# An antibody against the helical face of acyl carrier protein

The surface this antibody covers on acyl carrier protein from Eubacteriales is a helical stretch with its flanking loops, where leucine and methionine side chains lie among many acidic ones. The binder is an Fv, a pair of heavy-chain and light-chain variable domains.

Target sequence: MLEKMKEILAEQLGCDADMITEETSFKDDLGADSLDLLEVIMALEDEYGIEMNTEDLSDLNTVGDVMNYLKESGIEI

Starting design: VH: QVQLQQWGAGLLKPSETLSLTCAVYGGSLSDARLSWIRQPPGKGLEWIGEINESGSANYNPSLKSRVTMSVDTSKNQFSLKVSSVTAADTAVYFCARALQGDVHKIVWGKGTTVTVSS VL: QSVLTQPPSASGTPGQRVSISCSGSSSNIESGLVWWYQQLPGTAPKLLIFVNRKRPSGVPDRFSGSKSGTSASLAISGLRSEDEADYYCAAKDGKLKAWVFGTGTKVTVL

Backbone model:
Amino acid sequence: MLEKMKEILAEQLGCDADMITEETSFKDDLGADSLDLLEVIMALEDEYGIEMNTEDLSDLNTVGDVMNYLKESGIEI
Amino acid sequence: QVQLQQWGAGLLKPSETLSLTCAVYGGSLSDARLSWIRQPPGKGLEWIGEINESGSANYNPSLKSRVTMSVDTSKNQFSLKVSSVTAADTAVYFCARALQGDVHKIVWGKGTTVTVSS
Amino acid sequence: QSVLTQPPSASGTPGQRVSISCSGSSSNIESGLVWWYQQLPGTAPKLLIFVNRKRPSGVPDRFSGSKSGTSASLAISGLRSEDEADYYCAAKDGKLKAWVFGTGTKVTVL
């Protein structure tokens, strides 16, 4: 669910969940580095019981990119 | 495939400055974390610091008063200086490069033995 | 500076499972991600496990990693003679803004 994902992102990145949109950039808008993004990915794997391919992580620049990845992995939104 | 070659003076006297250089082949310095790690004889690994292509560095707090790292993007190289060396700085020094987006793709240099005479 | 604490040694016979603990703190292992390195004598370290539990390509699946709270663990199942090496955990410490390594564990295959 989008709201649950926003809560995970906010908790992991130390930001306000209400300010997160699909266009939100991890690097430019949230100041997240590659380790921060990996922490988010590991939290999402734990929450949704999936295994995300680490070779695809360079394609995940925005919150919308993560949402699309989860949808392609069968997670309902 | 990315390879690292490292060099520098291997024998120093106390109070001299250690200077090591690491060249990156088969990859760029862009979007990379460039690190130095050392290992005293018979002991464990100690992180010295890291630098990115813009020259922004983070150092081990216990060493940072004596450590400077730098990047030369035109030569695809990065360097380490450790000032005021003592026998405690005797170690094998490794350079390493990791991509920011592919942190599992880390490459290490073969190591440079640095001995500081007592 | 704080380091991550590992047992100095561990041993087993071929085919056994060996586990190596890595004890840290809230500012490194608990809040962050754990890395494991293998170091054969006379060589540079080799990455075995990244981000707590993932294996790079080419690392056998008999190597596994986990973490809980302020501790992490590396397990080697089906121990082989080529596994005789030193093993180090690593994590970034958020308070120090620095990477810290474990004290190292020498694994001996009996």

All structures and outcomes here are computed predictions, and none comes from an experiment. Residues are numbered sequentially along each chain, without an antibody numbering scheme. Each mutant is compared with the template, meaning the best design so far.

## The heavy-chain loops around target Ser34

Heavy-chain Val103, in CDR-H3, rests against target Leu38. What happens on changing valine 103 to glutamate?

Result: The mutant ranks better and becomes the template. Glu103 hydrogen-bonds to target Ser34 and lies against Ser34, Leu35 and Leu38, which suggests that its stem suits the leucines and its tip the serine. Heavy-chain Asp31 and Arg33 gain salt bridges, although heavy-chain Gln100 loses a backbone hydrogen bond.

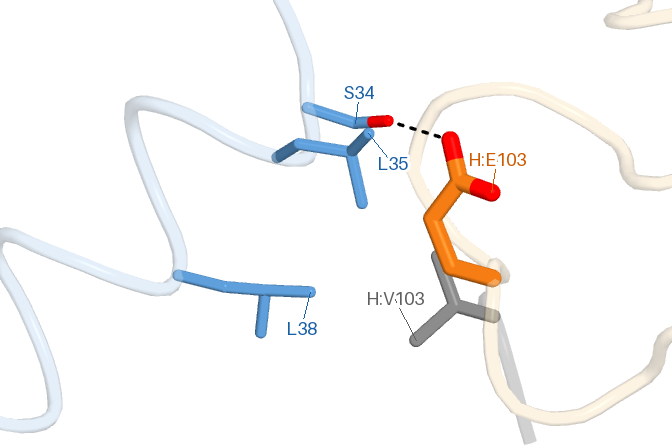
Heavy-chain valine 103 to glutamate, with the old side chain gray, the new one orange, and target Ser34, Leu35 and Leu38 blue. Here and below, any dashes link polar atoms that lie close in one sampled model; the description keeps to bonds found in a majority of the models.

In CDR-H1, heavy-chain Arg33 now forms a salt bridge with target Asp33 and touches Leu35. How does arginine 33 to histidine fare?

Result: It ranks worse. His33 only grazes target Ser34, and heavy-chain Asp31 and Glu103 also lose contacts. Histidine, shorter and mostly neutral, probably cannot replace the charge pair.

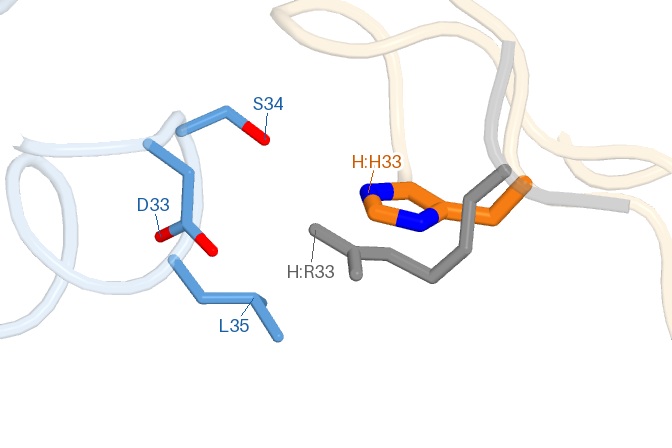
Heavy-chain arginine 33 to histidine, beside target Asp33, Ser34 and Leu35.

## The light-chain loops around target Met42

Light-chain Lys54, in CDR-L2, touches target Met42 and Thr54, forms a salt bridge with Glu45 and hydrogen-bonds to the Met52 backbone. What follows from changing lysine 54 to tyrosine?

Result: The mutant ranks worse, and its placement on the target is uncertain. A neutral ring would be expected to forfeit the salt bridge.

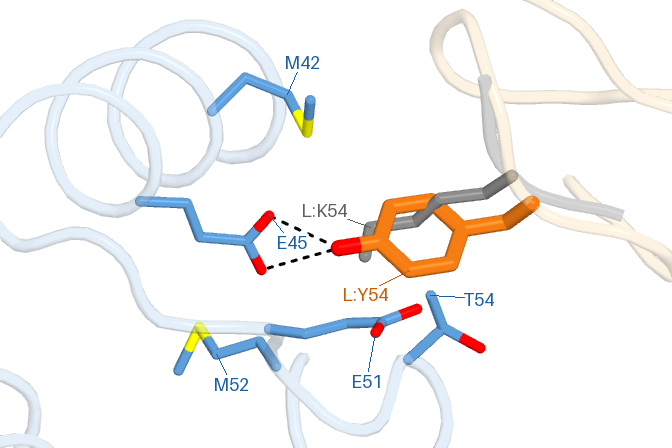
Light-chain lysine 54 to tyrosine, with target Met42, Glu45, Met52 and Thr54.

What about light-chain lysine 54 to arginine, which sets a different positive group beside target Glu45?

Result: This also ranks worse. Arg54 keeps the bonds to target Glu45 and Met52 and adds a salt bridge to Glu51, but leaves Met42 and Thr54. Lysine's fit may matter more than an extra charge pair.

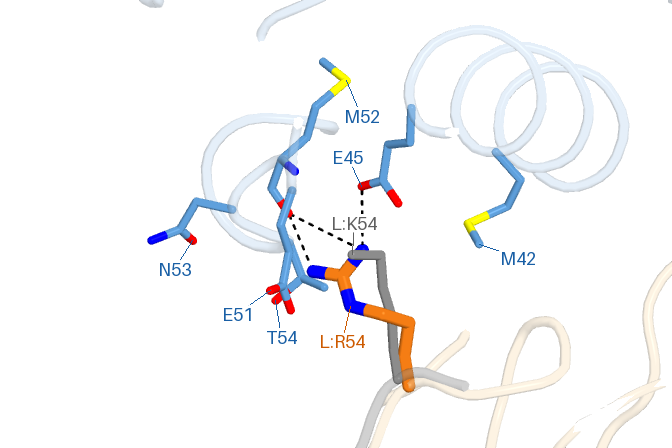
Light-chain lysine 54 to arginine, near target Met42, Glu45, Glu51 and Met52.

Light-chain Leu33, in CDR-L1, lies across target Leu38, Glu39 and Met42. How does this mixed patch respond to leucine 33 to lysine?

Result: The design ranks far worse, with no reliable bound arrangement. Despite the nearby glutamate, the likely cost is burying a charge against hydrophobic side chains.

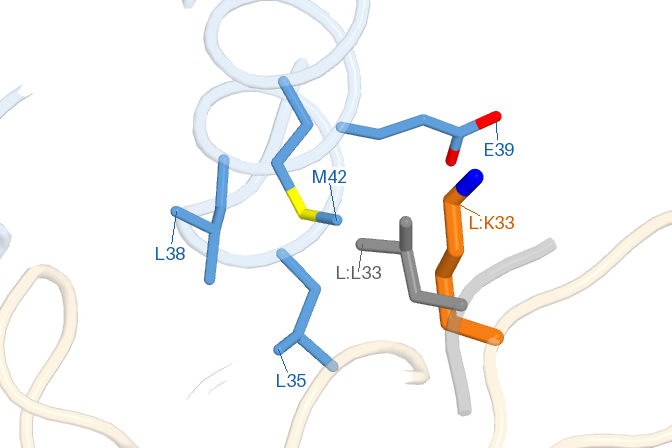
Light-chain leucine 33 to lysine, with target Leu38, Glu39 and Met42.

Light-chain Val51, in CDR-L2, also meets target Leu38 and Met42. What does removing its side chain, valine 51 to glycine, do?

Result: The ranking is about the same, and the template keeps valine. Gly51 scarcely reaches either residue, but light-chain Phe50 gains contact with target Leu38, perhaps compensating.

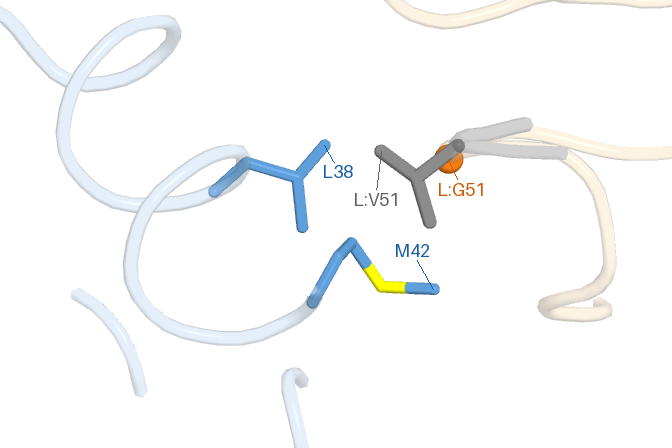
Light-chain valine 51 to glycine, opposite target Leu38 and Met42.

Light-chain Lys54 links CDR-L2 to target Glu45 and Met52. Where does lysine 54 to proline rank?

Result: Far worse, and the complex cannot be modelled with confidence. Proline lacks the charged tip and may also distort the loop.

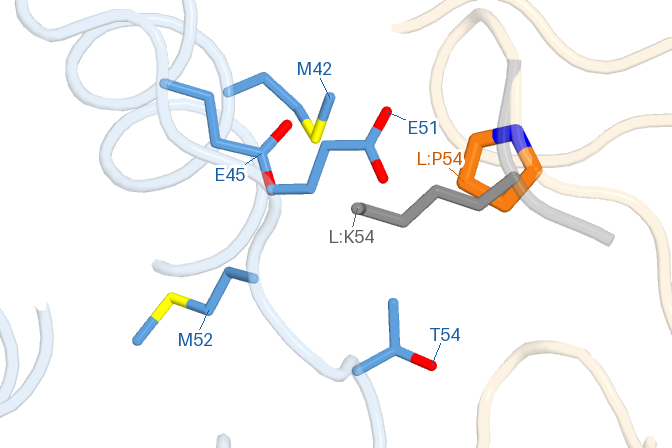
Light-chain lysine 54 to proline, with target Met42, Glu45 and Met52.

Suppose the side chain facing target Leu38 and Met42 grows longer. What comes of light-chain valine 51 to methionine?

Result: The mutant ranks worse. Met51 keeps those contacts and reaches target Ile41 and Leu57, but light-chain Trp35 loses target Leu35 and light-chain Lys54 loses target Met42. The added bulk seems to displace its neighbours.

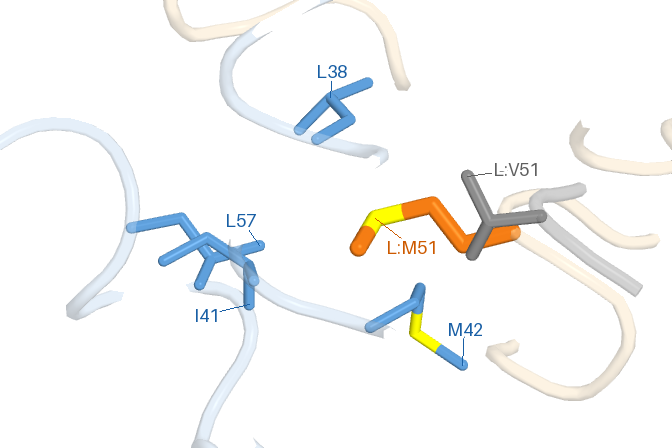
Light-chain valine 51 to methionine, among target Leu38, Ile41, Met42 and Leu57.

## The light-chain contacts from target Glu39 to Thr54

Light-chain Phe50, a framework residue beside CDR-L2, leans on target Thr54. What is the effect of adding a hydroxyl, phenylalanine 50 to tyrosine?

Result: The mutant ranks far better and is the new template. Tyr50 retains the contact and adds a hydrogen bond to target Thr54, the probable source of the gain. Heavy-chain His104 also meets target Glu55, while heavy-chain Asp31 loses its salt bridge and Glu103 some packing.

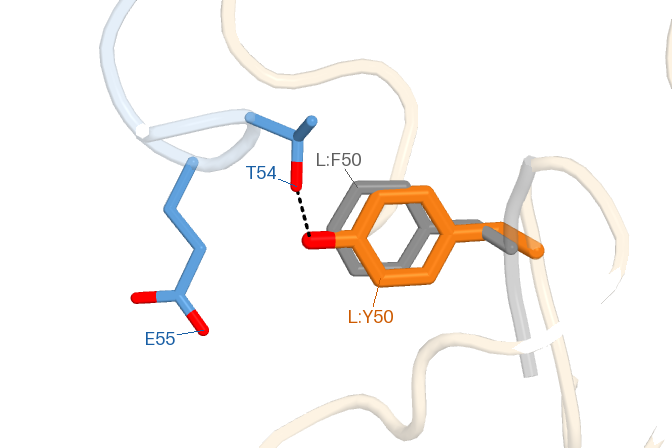
Light-chain phenylalanine 50 to tyrosine, beside target Thr54 and Glu55.

In CDR-L1, light-chain Gly32 only brushes target Glu39. What does glycine 32 to tyrosine bring?

Result: It ranks better, and the substitution is carried forward. Tyr32 itself still hardly touches target Glu39, but the light-chain Leu33 backbone now hydrogen-bonds to that residue, and light-chain Trp35 reaches target Leu38. The benefit may be indirect, through the shape of the loop.

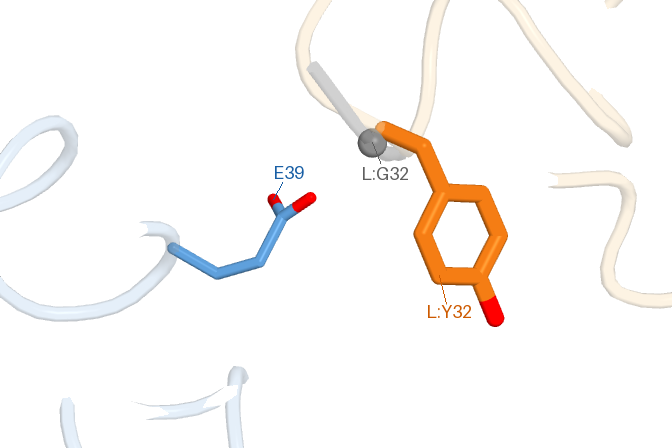
Light-chain glycine 32 to tyrosine, near target Glu39.

In this template, light-chain Lys54 still bonds to target Glu45 and Met52. How does lysine 54 to histidine compare?

Result: The mutant ranks far worse and has no dependable placement. Histidine probably offers neither the reach nor the steady charge of lysine.

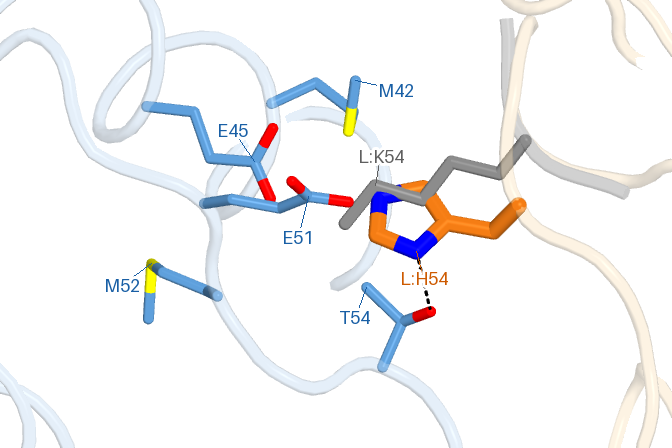
Light-chain lysine 54 to histidine, with target Met42, Glu45 and Met52.

What if an acid takes over the contact with target Leu38 and Met42, through light-chain valine 51 to glutamate?

Result: This ranks far worse, leaving the bound geometry uncertain. A carboxylate is presumably costly against a hydrophobic patch on an already acidic surface.

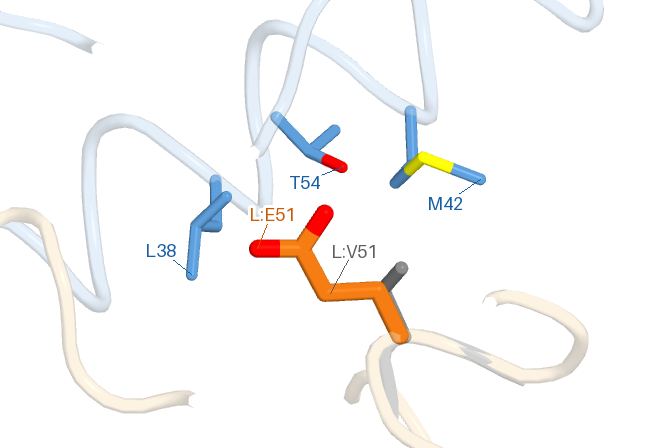
Light-chain valine 51 to glutamate, overlaid on the template's pose, with target Leu38, Met42 and Thr54.

## CDR-H3 at the start of the target helix

Heavy-chain Glu103 hydrogen-bonds to target Ser34 and lies along Leu35 and Leu38. What happens with glutamate 103 to leucine?

Result: The design ranks far worse. Leu103 touches the same residues without the hydrogen bond, and the bonds from heavy-chain Gln100 and Gly101 to target Ser34 are rearranged or lost. As the comparison with valine also suggests, hydrophobic contact seems to do only part of the job here.

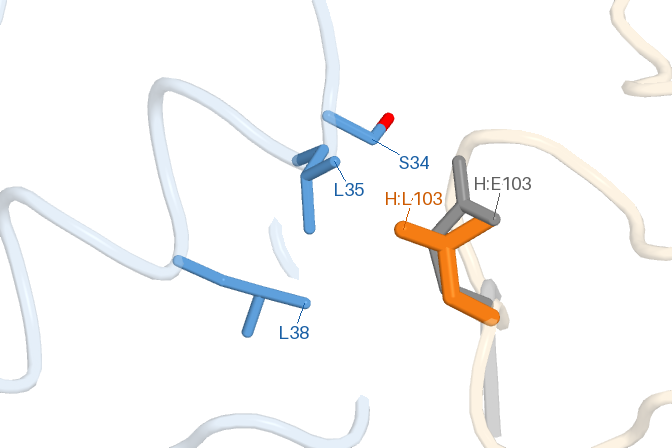
Heavy-chain glutamate 103 to leucine, against target Ser34, Leu35 and Leu38.

Heavy-chain Gln100 sits against target Ser34, hydrogen-bonding to its side chain and backbone. Where does glutamine 100 to leucine land?

Result: It ranks worse. Leu100 stays in contact, but those bonds disappear, along with the one from heavy-chain Gly101. The amide appears to help organise the loop around the serine.

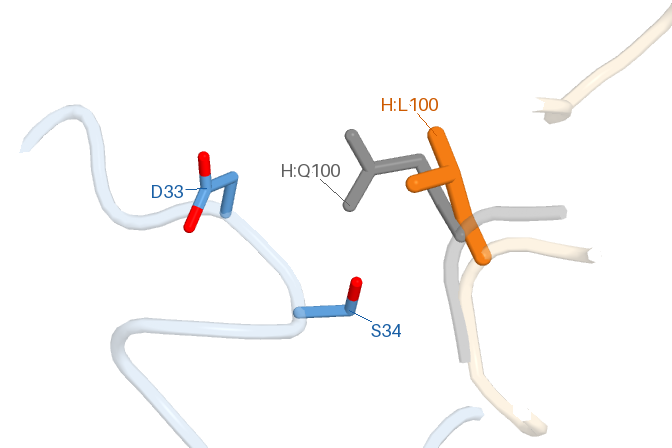
Heavy-chain glutamine 100 to leucine, beside target Asp33 and Ser34.

## CDR-L2 and the adjoining framework

Light-chain Val51 nestles against target Leu38 and Met42. What does one more carbon, valine 51 to isoleucine, do?

Result: The mutant ranks far worse. Ile51 touches the same residues, yet heavy-chain Gln100, Glu103 and His104 all lose contacts. There may be little room beyond valine, with branched isoleucine harder to accommodate than flexible methionine.

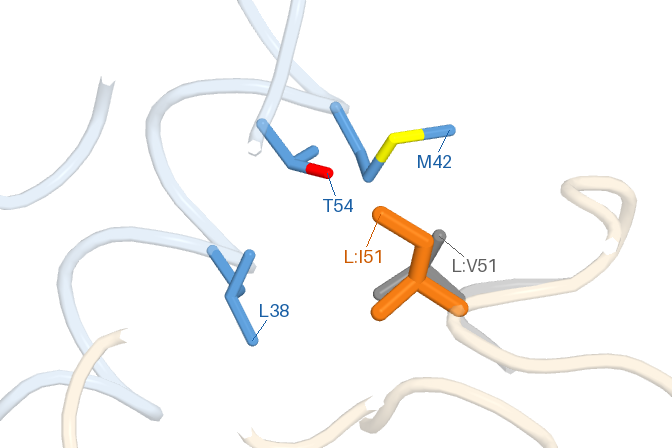
Light-chain valine 51 to isoleucine, with target Leu38, Met42 and Thr54.

Besides its polar bonds, light-chain Lys54 runs alongside target Met42 and Thr54. How does lysine 54 to phenylalanine fare there?

Result: It ranks far worse, and no trustworthy pose emerges. The ring can form neither the salt bridge nor the hydrogen bond, which plausibly explains the drop.

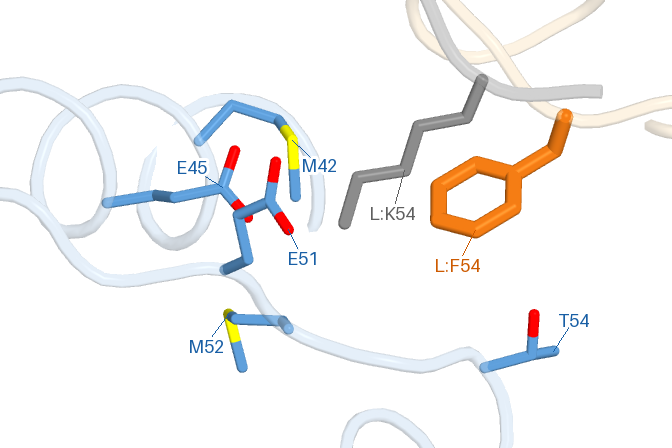
Light-chain lysine 54 to phenylalanine, with target Met42, Glu45, Met52 and Thr54.

Light-chain Tyr50 both touches and hydrogen-bonds to target Thr54. What follows from tyrosine 50 to isoleucine?

Result: This mutant ranks far worse. Ile50 hardly reaches the threonine, and heavy-chain Gln100 and Gly101 lose their hydrogen bonds to target Ser34. A new salt bridge from heavy-chain Lys105 to target Glu55 does not make up the difference, suggesting that tyrosine helps seat both chains.

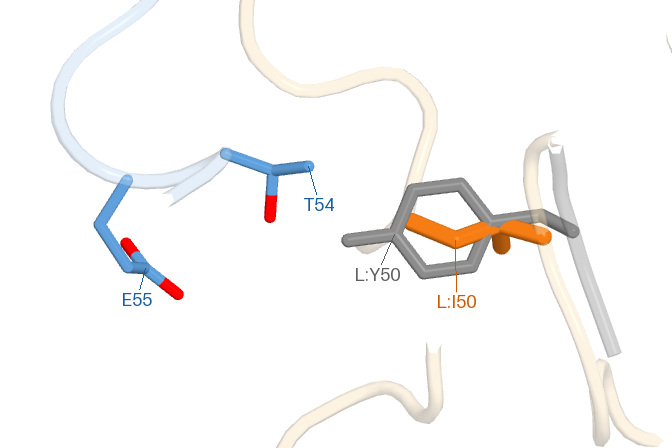
Light-chain tyrosine 50 to isoleucine, near target Thr54 and Glu55.

## The whole interface

The best design combines heavy-chain valine 103 to glutamate with light-chain phenylalanine 50 to tyrosine and glycine 32 to tyrosine. It ranks far better than the start, and its interface is predicted with confidence.

Final design: VH: QVQLQQWGAGLLKPSETLSLTCAVYGGSLSDARLSWIRQPPGKGLEWIGEINESGSANYNPSLKSRVTMSVDTSKNQFSLKVSSVTAADTAVYFCARALQGDEHKIVWGKGTTVTVSS VL: QSVLTQPPSASGTPGQRVSISCSGSSSNIESYLVWWYQQLPGTAPKLLIYVNRKRPSGVPDRFSGSKSGTSASLAISGLRSEDEADYYCAAKDGKLKAWVFGTGTKVTVL

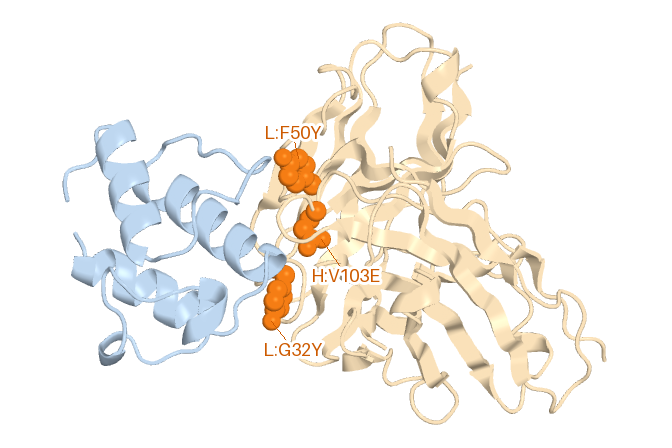
The final complex, with the target pale blue, the binder pale orange and the side chains that differ from the start as orange spheres.

What does this target want from a binder? Around target Ser34, the predictions favor hydrogen-bonding side chains, heavy-chain Gln100 and Glu103, with heavy-chain Arg33 pairing with target Asp33. Over target Leu38 and Met42, they favor hydrophobic light-chain Leu33 and a small, uncharged residue at light-chain position 51. Target Glu45 and the Met52 backbone are best served by light-chain Lys54, and target Thr54 by the ring and hydroxyl of light-chain Tyr50. Light-chain Tyr32 appears to help through its neighbours.

The predictions disfavor charges against the hydrophobic patch, leucine in place of the serine's polar partners, side chains larger than valine at light-chain position 51, and every replacement tried for light-chain Lys54, even arginine.